Client: What is the target, and where is the site?

Consultant: It is an acyl-CoA thioesterase from Variovorax sp., possibly just one domain, and the site spans several strands and neighboring loops. All structures and binding outcomes here are computed predictions, not laboratory measurements.

Client: Here is the target: MELVPKVIPMPKDCNVNGDIFGGWVMAHCDMAASVIPVRHARGRMATVAVNEFVFKQPVRLGDILSFYSKLLRIGRTSITVSVEVFAERAIAQGAYIKVTEATFTYVAIDDHGRPRPIPRD

And here is the starting binder, a nanobody: QVQLAETGGGLVQPGGARTLSCAASESNIKNYDLGWYRQAPGKPRELVAEILTNGFAFYGDSLKGRFTISRDNAANTVNLQMNNLAPEDTALYYCNAILPSRVSSSEYWGQGTQVTVSS

Structure prediction before any mutation:
Amino acid sequence: MELVPKVIPMPKDCNVNGDIFGGWVMAHCDMAASVIPVRHARGRMATVAVNEFVFKQPVRLGDILSFYSKLLRIGRTSITVSVEVFAERAIAQGAYIKVTEATFTYVAIDDHGRPRPIPRD
Amino acid sequence: QVQLAETGGGLVQPGGARTLSCAASESNIKNYDLGWYRQAPGKPRELVAEILTNGFAFYGDSLKGRFTISRDNAANTVNLQMNNLAPEDTALYYCNAILPSRVSSSEYWGQGTQVTVSS
């Protein structure tokens, strides 16, 4: 697994109970998941599927989030990666808890948005 | 290590419809990206449709709206529904399977089935 970003959610990112919105976590997962596919696609790509997205633990204000990604497979036009998200809890310094995991599929596209083959070297 | 066999080709009238089917053997297709390609005489082979393992499908530029690809993992088949056929759709149609991988993909082709649209 490769560390892609480390992110600290802010008060504007949480609900009234101090829990971070699931949509915020999903958006950061998509951004984190795109890092490895960008290297392979060498150009434009689009997210086409998110599978097995699981919120394992709540994300809370004060958490420090680390996003890890791994290449799973490359097809003719598609790239599939996993994402795992870990929280370092503010109260439990040194505790490292998996809070989210998902699988993302991207398709390489041309300037007209049409699927294109991923380059092979 | 997957064997692919196309069926459903033949002669069809302009404006007609036809369903091509591709049966896989030797391996379960659920882990494969599947596709249909065609080649008319004197032309390069072109993408007709591809359907990914997760069910996302896409089509060649000139074929949108007339053709539909589907997969049936339980039946171990990939199908191509062709509607409103025209003489320019006359071609040899090939089934294709790609096993996506982290290092190199394995690619398999059927022998093809002829579709002829006659006036």

Consultant: Numbering runs sequentially along each chain, without an antibody scheme. Every mutation is in the binder, and each variant is compared with the baseline, the best design so far.

Client: The start has no reliable pose to read contacts from. Take threonine 53 to tyrosine and phenylalanine 56 to tryptophan in CDR2, with isoleucine 98 to leucine and arginine 102 to glutamate in CDR3. Is predicted binding increased, decreased or unchanged?

Consultant: Increased, and this becomes the baseline. Tyr53 rests against target Arg73, Trp56 against target Val48, and Leu98 against target Gly75 and Arg76. Glu102 grazes the target around Leu71. Larger aromatics and less positive charge may suit this arginine-rich site, but no single mutation can take the credit.

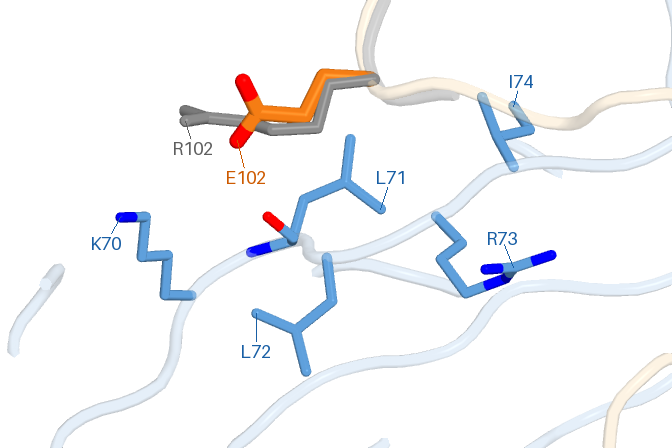
Arginine 102 to glutamate beside target Lys70 through Ile74, with the old side chain gray, the new one orange and target residues blue. Only one of the repeated predictions is pictured each time, with dashes for its possible hydrogen bonds; the text counts only contacts that most of the models share.

Client: Binder Pro100 lies against target Arg73, Ile74 and Gly75. Is proline 100 to glutamine a predicted improvement?

Consultant: No, a step backward, with no dependable pose. A longer, polar side chain probably fits poorly so close to the target.

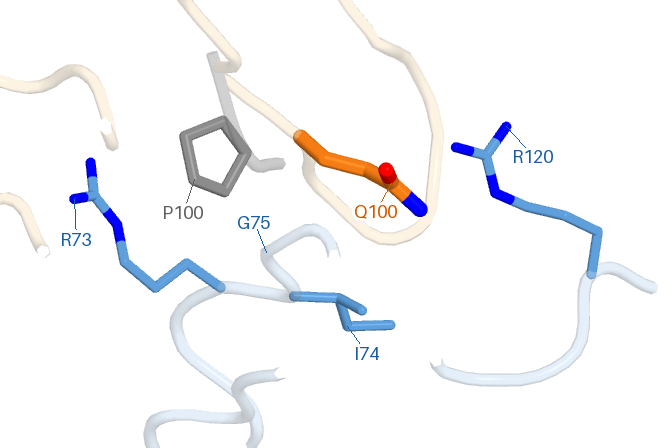
Proline 100 to glutamine, with target Arg73, Ile74, Gly75 and Arg120.

Client: Next come asparagine 96 to valine, proline 100 to leucine, glutamate 102 to glutamine and glutamate 107 to tyrosine. Binder Asn96 hydrogen-bonds to target Arg76, and binder Glu107 forms a salt bridge with it. Does this set improve or worsen predicted binding?

Consultant: It worsens it greatly, leaving the pose uncertain. Removing those partners of Arg76 is a plausible cause, though the other mutations may contribute.

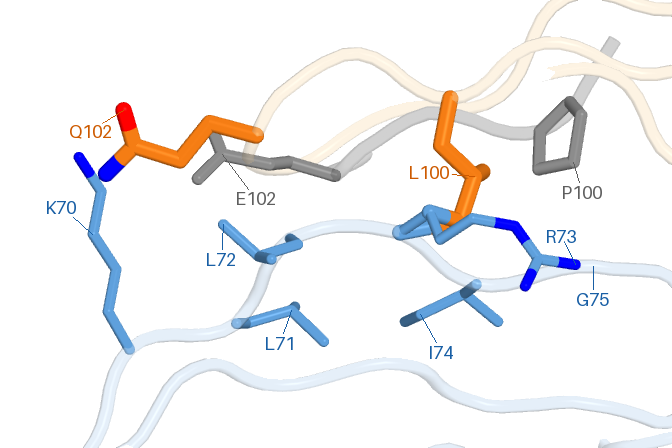
Proline 100 to leucine and glutamate 102 to glutamine, with target Lys70 through Gly75.

Client: Binder Ser104 in CDR3 has no consistent target contact. What is predicted for serine 104 to glycine?

Consultant: Improvement, so it joins the baseline. Gly104 only brushes target Ile74, which hardly explains the gain.

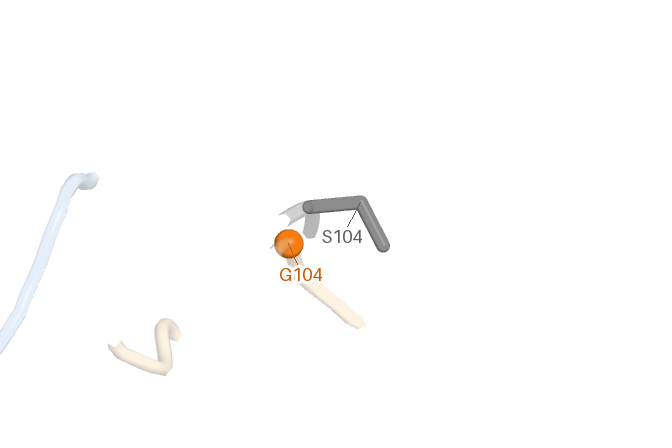
Serine 104 to glycine, with no target residue near enough to draw.

Client: Binder Asp33 in CDR1 lightly touches target Gly75 and Ser78. After aspartate 33 to serine, is the binder expected to bind more or less avidly?

Consultant: Far less avidly, it seems, and no reliable pose emerges. Those light contacts don't explain it, but a well-placed negative charge near target Arg73 may matter.

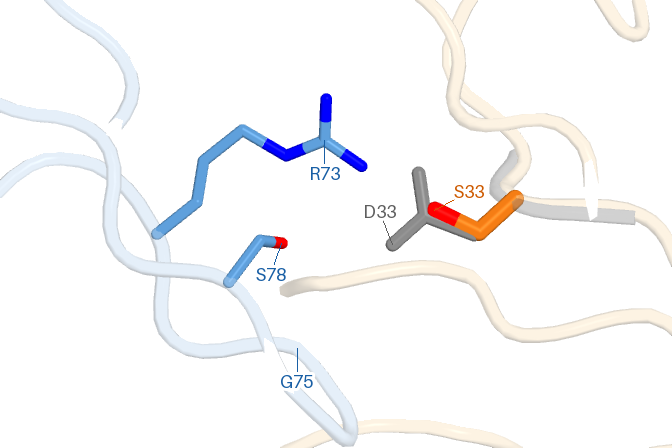
Aspartate 33 to serine, laid onto the earlier design's pose, with target Arg73, Gly75 and Ser78.

Client: Binder Asn54 in CDR2 hydrogen-bonds to target Thr105. Is asparagine 54 to tyrosine predicted to beat the baseline?

Consultant: No, it is a large step backward, without a trustworthy pose. The ring is probably too bulky to replace a compact amide against this polar patch.

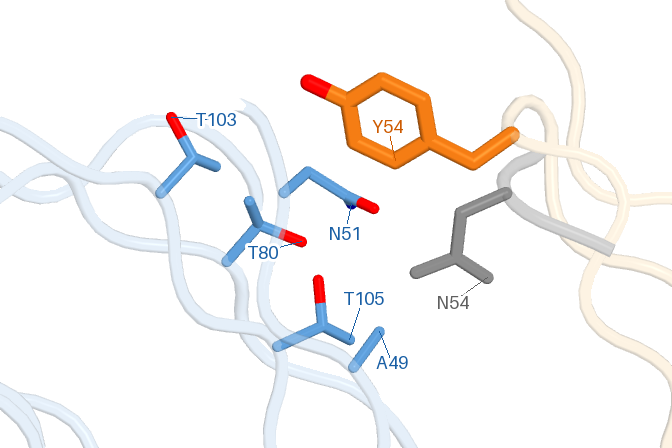
Asparagine 54 to tyrosine, with target Ala49, Asn51, Thr80, Thr103 and Thr105.

Client: Consider asparagine 31 to isoleucine, leucine 52 to arginine, glycine 104 to aspartate and serine 105 to lysine. Binder Leu52 sits against target Ser78, while the others just skim target Arg73, Ile74 or Arg120. How would you classify the predicted effect?

Consultant: Binding is sharply decreased, and the pose is unresolved. Arg52 may crowd a snug spot, and added positive charges may repel the target's arginines, but these effects can't be separated.

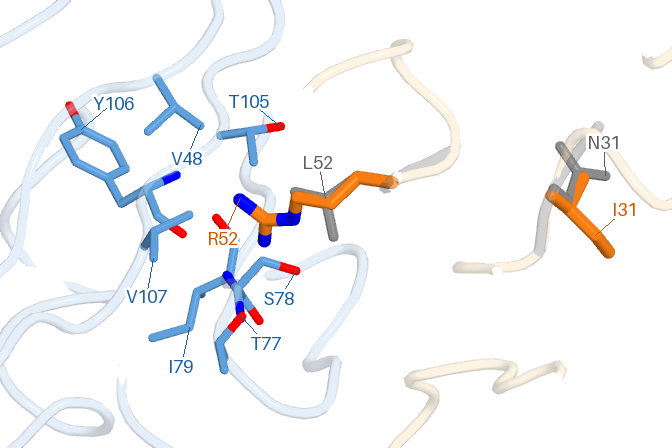
Leucine 52 to arginine and asparagine 31 to isoleucine, laid onto the earlier design's pose, with target residues including Val48, Thr77, Ser78 and Val107.

Client: Binder Phe58 in CDR2 nestles against target Thr77 and Pro115. Does the prediction make phenylalanine 58 to tyrosine an improvement?

Consultant: Yes, and it carries forward. The ring keeps that packing and adds a hydrogen bond to target Thr77, the likely source of the gain.

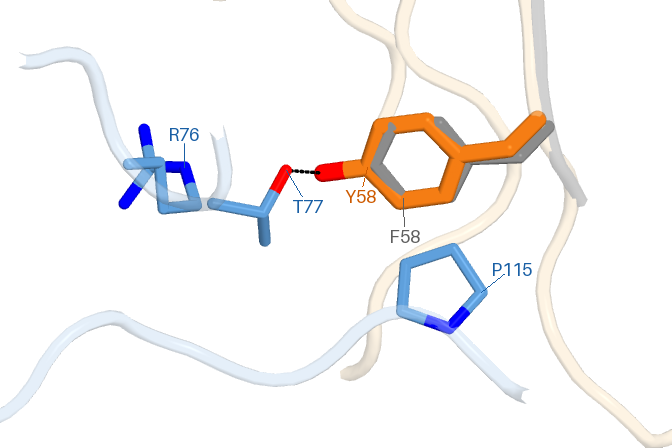
Phenylalanine 58 to tyrosine, with target Arg76, Thr77 and Pro115.

Client: Binder Val103 in CDR3 makes no lasting target contact. Does valine 103 to threonine help or hurt predicted binding?

Consultant: Neither; it looks neutral, and the baseline stands. Thr103 also stays clear of the target, so its hydroxyl presumably finds no partner there.

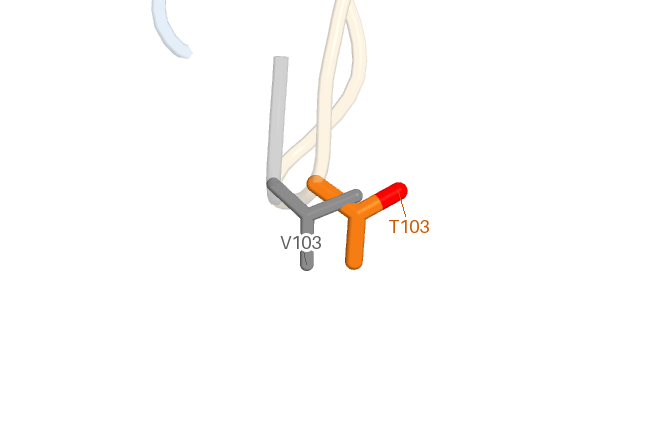
Valine 103 to threonine, with no target residue close enough to show.

Client: Binder Asn28 in CDR1 has no steady contact either. What is the predicted consequence of asparagine 28 to serine?

Consultant: None. Ser28 likewise stays off the interface, so we keep asparagine.

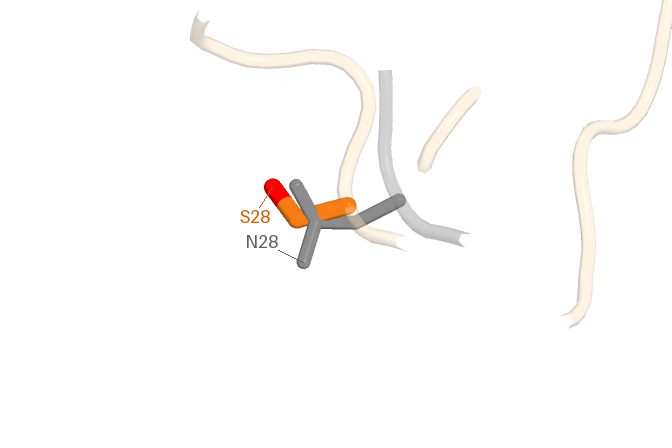
Asparagine 28 to serine, with no target residue within drawing range.

Client: Now take asparagine 31 to valine, tryptophan 56 to arginine, leucine 98 to isoleucine and serine 101 to threonine. Binder Asn31 has a backbone hydrogen bond to target Arg73, and binder Ser101 pairs backbones with target Ile74. Trp56 covers target Val48, Val107 and Pro115, and Leu98 leans on target Arg76. Is modelled binding tighter or weaker?

Consultant: Much weaker, apparently, with no convincing pose. Putting a charge on Trp56's hydrophobic patch is one suspect. The other mutations all add branching near the backbone, which could disturb the loops.

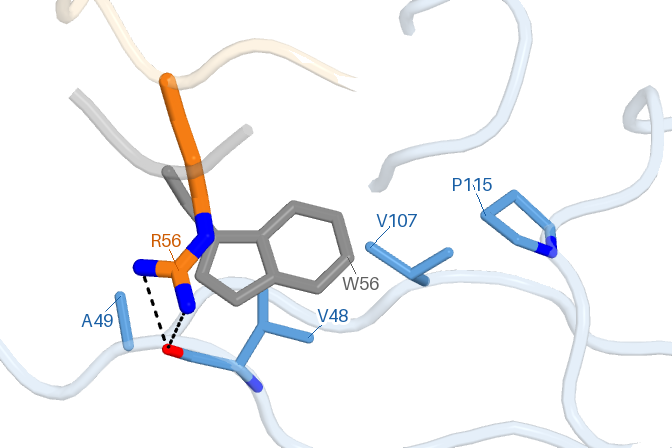
Tryptophan 56 to arginine, with target Val48, Ala49, Val107 and Pro115.

Client: Binder Pro100 currently contacts target Arg73 and Gly75. Is proline 100 to alanine predicted to improve on the baseline?

Consultant: Yes, and it becomes the new baseline. Ala100 still meets target Arg73. Unlike glutamine it is small, and dropping proline's ring may let the loop settle against the target strand.

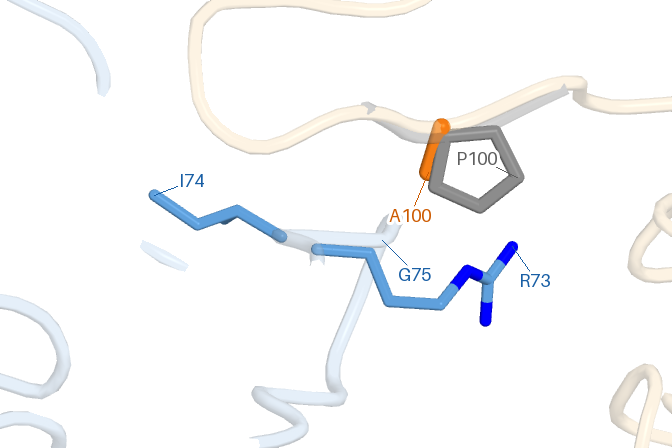
Proline 100 to alanine, with target Arg73, Ile74 and Gly75.

Client: In this baseline, binder Asp33 forms a salt bridge with target Arg73. Does aspartate 33 to glutamate increase, decrease or preserve predicted binding?

Consultant: It decreases it greatly. Glu33 hydrogen-bonds instead to target Ser78 and the backbone of target Arg76. Binder Tyr53 gains a hydrogen bond to target Thr80, but binder Asn54 loses one to target Asn51, and binder Ala100 leaves Arg73. Together with the serine result, this suggests that both aspartate's charge and its short reach matter.

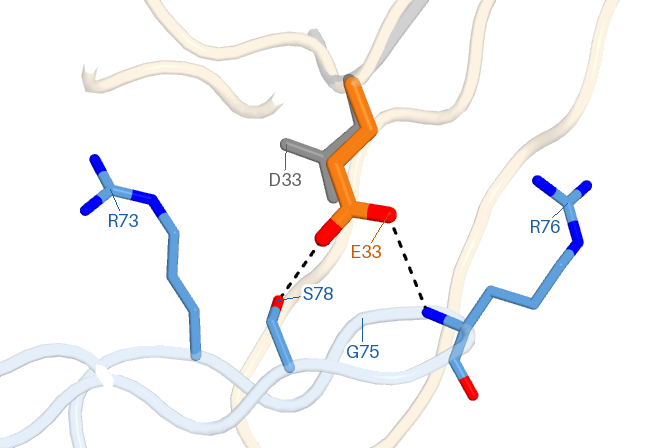
Aspartate 33 to glutamate, with target Arg73, Gly75, Arg76 and Ser78.

Client: Binder Glu107 is salt-bridged to target Arg76. Is glutamate 107 to aspartate a predicted improvement?

Consultant: No, it's on par, so glutamate stays. Asp107 keeps the bridge, suggesting that length matters less here than at position 33.

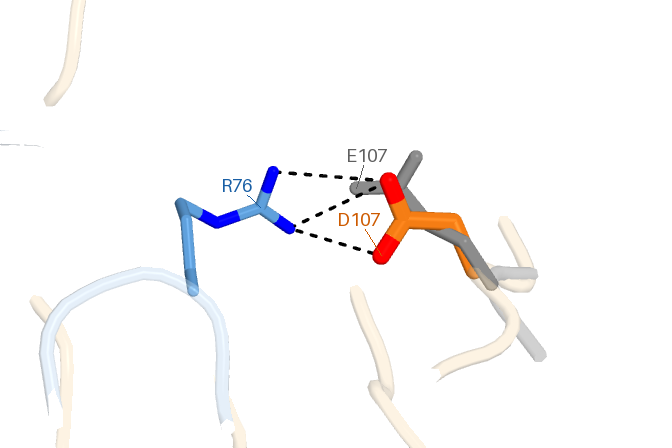
Glutamate 107 to aspartate, with target Arg76.

Client: Binder Ser106 in CDR3 has no regular target contact. Does serine 106 to threonine improve or worsen predicted binding?

Consultant: Neither, and it isn't kept. Thr106 also stays off the target. Binder Trp56 picks up contact with target Pro115, to no evident benefit.

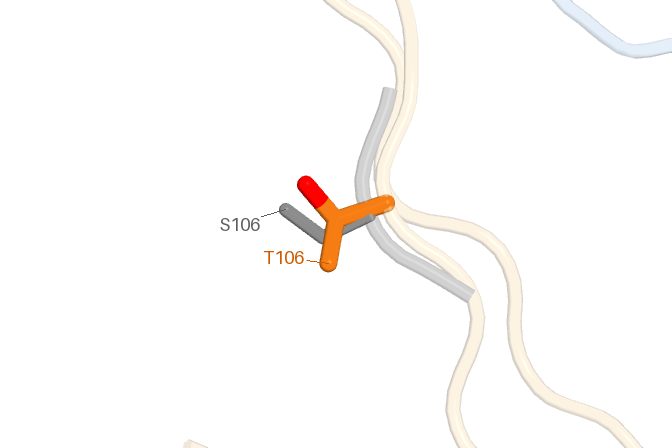
Serine 106 to threonine, with no target residue near enough to draw.

Client: Binder Asn28 still lacks a steady contact. What is predicted for asparagine 28 to serine on the present baseline?

Consultant: Unchanged. Ser28 again finds nothing to hold on the target, and asparagine remains.

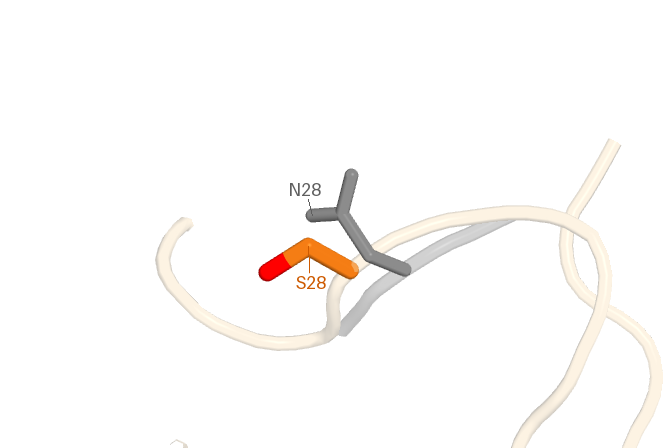
Asparagine 28 to serine, with no target residue close enough to show.

Client: Binder Ala100 rests on target Arg73. After alanine 100 to methionine, is the binder expected to hold more or less avidly?

Consultant: Far less avidly, it seems. Met100 lies against target Ile74 instead. Binder Ser101 loses its backbone hydrogen bond with Ile74, and binder Glu102 lifts off target Leu71. The long side chain probably pries the loop from the strand, in keeping with the glutamine result.

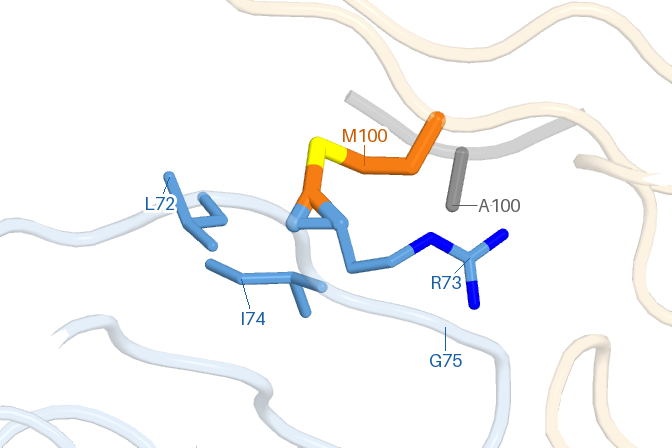
Alanine 100 to methionine, with target Leu72 through Gly75.

Client: Binder Gly104 just grazes target Ile74. Is glycine 104 to glutamate predicted to surpass the baseline?

Consultant: No, they are roughly equal, and glycine stays. Glu104 only brushes target Arg120. Since a long side chain is tolerated, smallness alone is unlikely to explain glycine's advantage over serine.

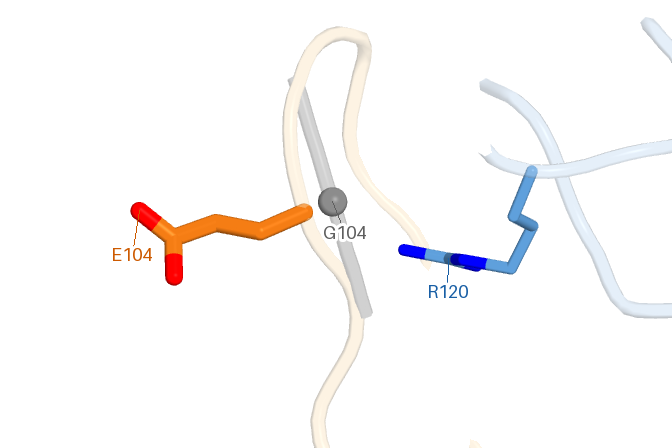
Glycine 104 to glutamate, with target Arg120.

Client: Binder Tyr53 lies against target Arg73. How do you classify the predicted effect of tyrosine 53 to histidine?

Consultant: Binding is decreased. His53 keeps the packing and adds a hydrogen bond to Arg73, while binder Trp56 gains contact with target Pro115. However, binder Asn54 loses its hydrogen bond to target Asn51. Tyrosine's larger ring may suit the arginine better and help position the loop.

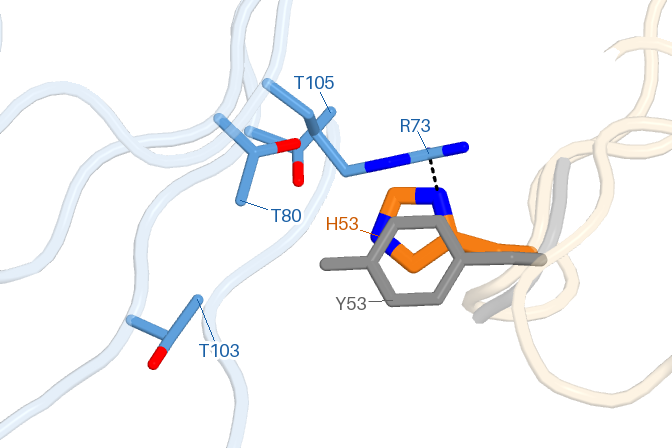
Tyrosine 53 to histidine, with target Arg73, Thr80, Thr103 and Thr105.

Client: Which design comes out best overall?

Consultant: The one with Tyr53, Trp56, Tyr58, Leu98, Ala100, Glu102 and Gly104. It has a confident modelled interface and is predicted to bind far better than the start.

Its sequence is: QVQLAETGGGLVQPGGARTLSCAASESNIKNYDLGWYRQAPGKPRELVAEILYNGWAYYGDSLKGRFTISRDNAANTVNLQMNNLAPEDTALYYCNALLASEVGSSEYWGQGTQVTVSS

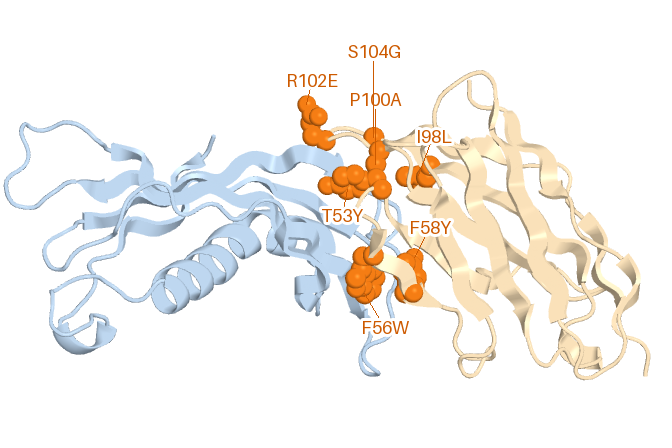
The final complex, with the target pale blue, the binder pale orange and side chains that differ from the start as orange spheres.

Client: So what does this target want from a binder?

Consultant: The predictions favor acidic and polar partners for its arginines. Target Arg73 takes a salt bridge from binder Asp33 and packing from Tyr53 and Ala100. Target Arg76 takes salt bridges from binder Glu50 and an acid at 107, hydrogen bonds from Tyr37 and Asn96, and packing from Leu98. Target Arg114 pairs with binder Asp61. Tyr37, Glu50 and Asp61 are never varied, so their roles rest on the modelled pose.

In CDR2, they favor Leu52 against target Ser78, a compact Asn54 bonding to target Asn51 and Thr105, a broad Trp56 over target Val48 and Val107, and Tyr58 bonding to target Thr77 beside Pro115. In CDR3, a small residue at 100 seems to let binder Ser101 and Glu102 pair backbones with target Ile74 and Leu72. Binder positions 28, 103 and 106 appear indifferent to conservative swaps.

They disfavor long side chains at binder position 100, tyrosine at 54, histidine at 53, and serine or glutamate at 33. Less certainly, because the evidence comes from combined mutations, they argue against adding positive charge at the interface or removing the partners of target Arg76.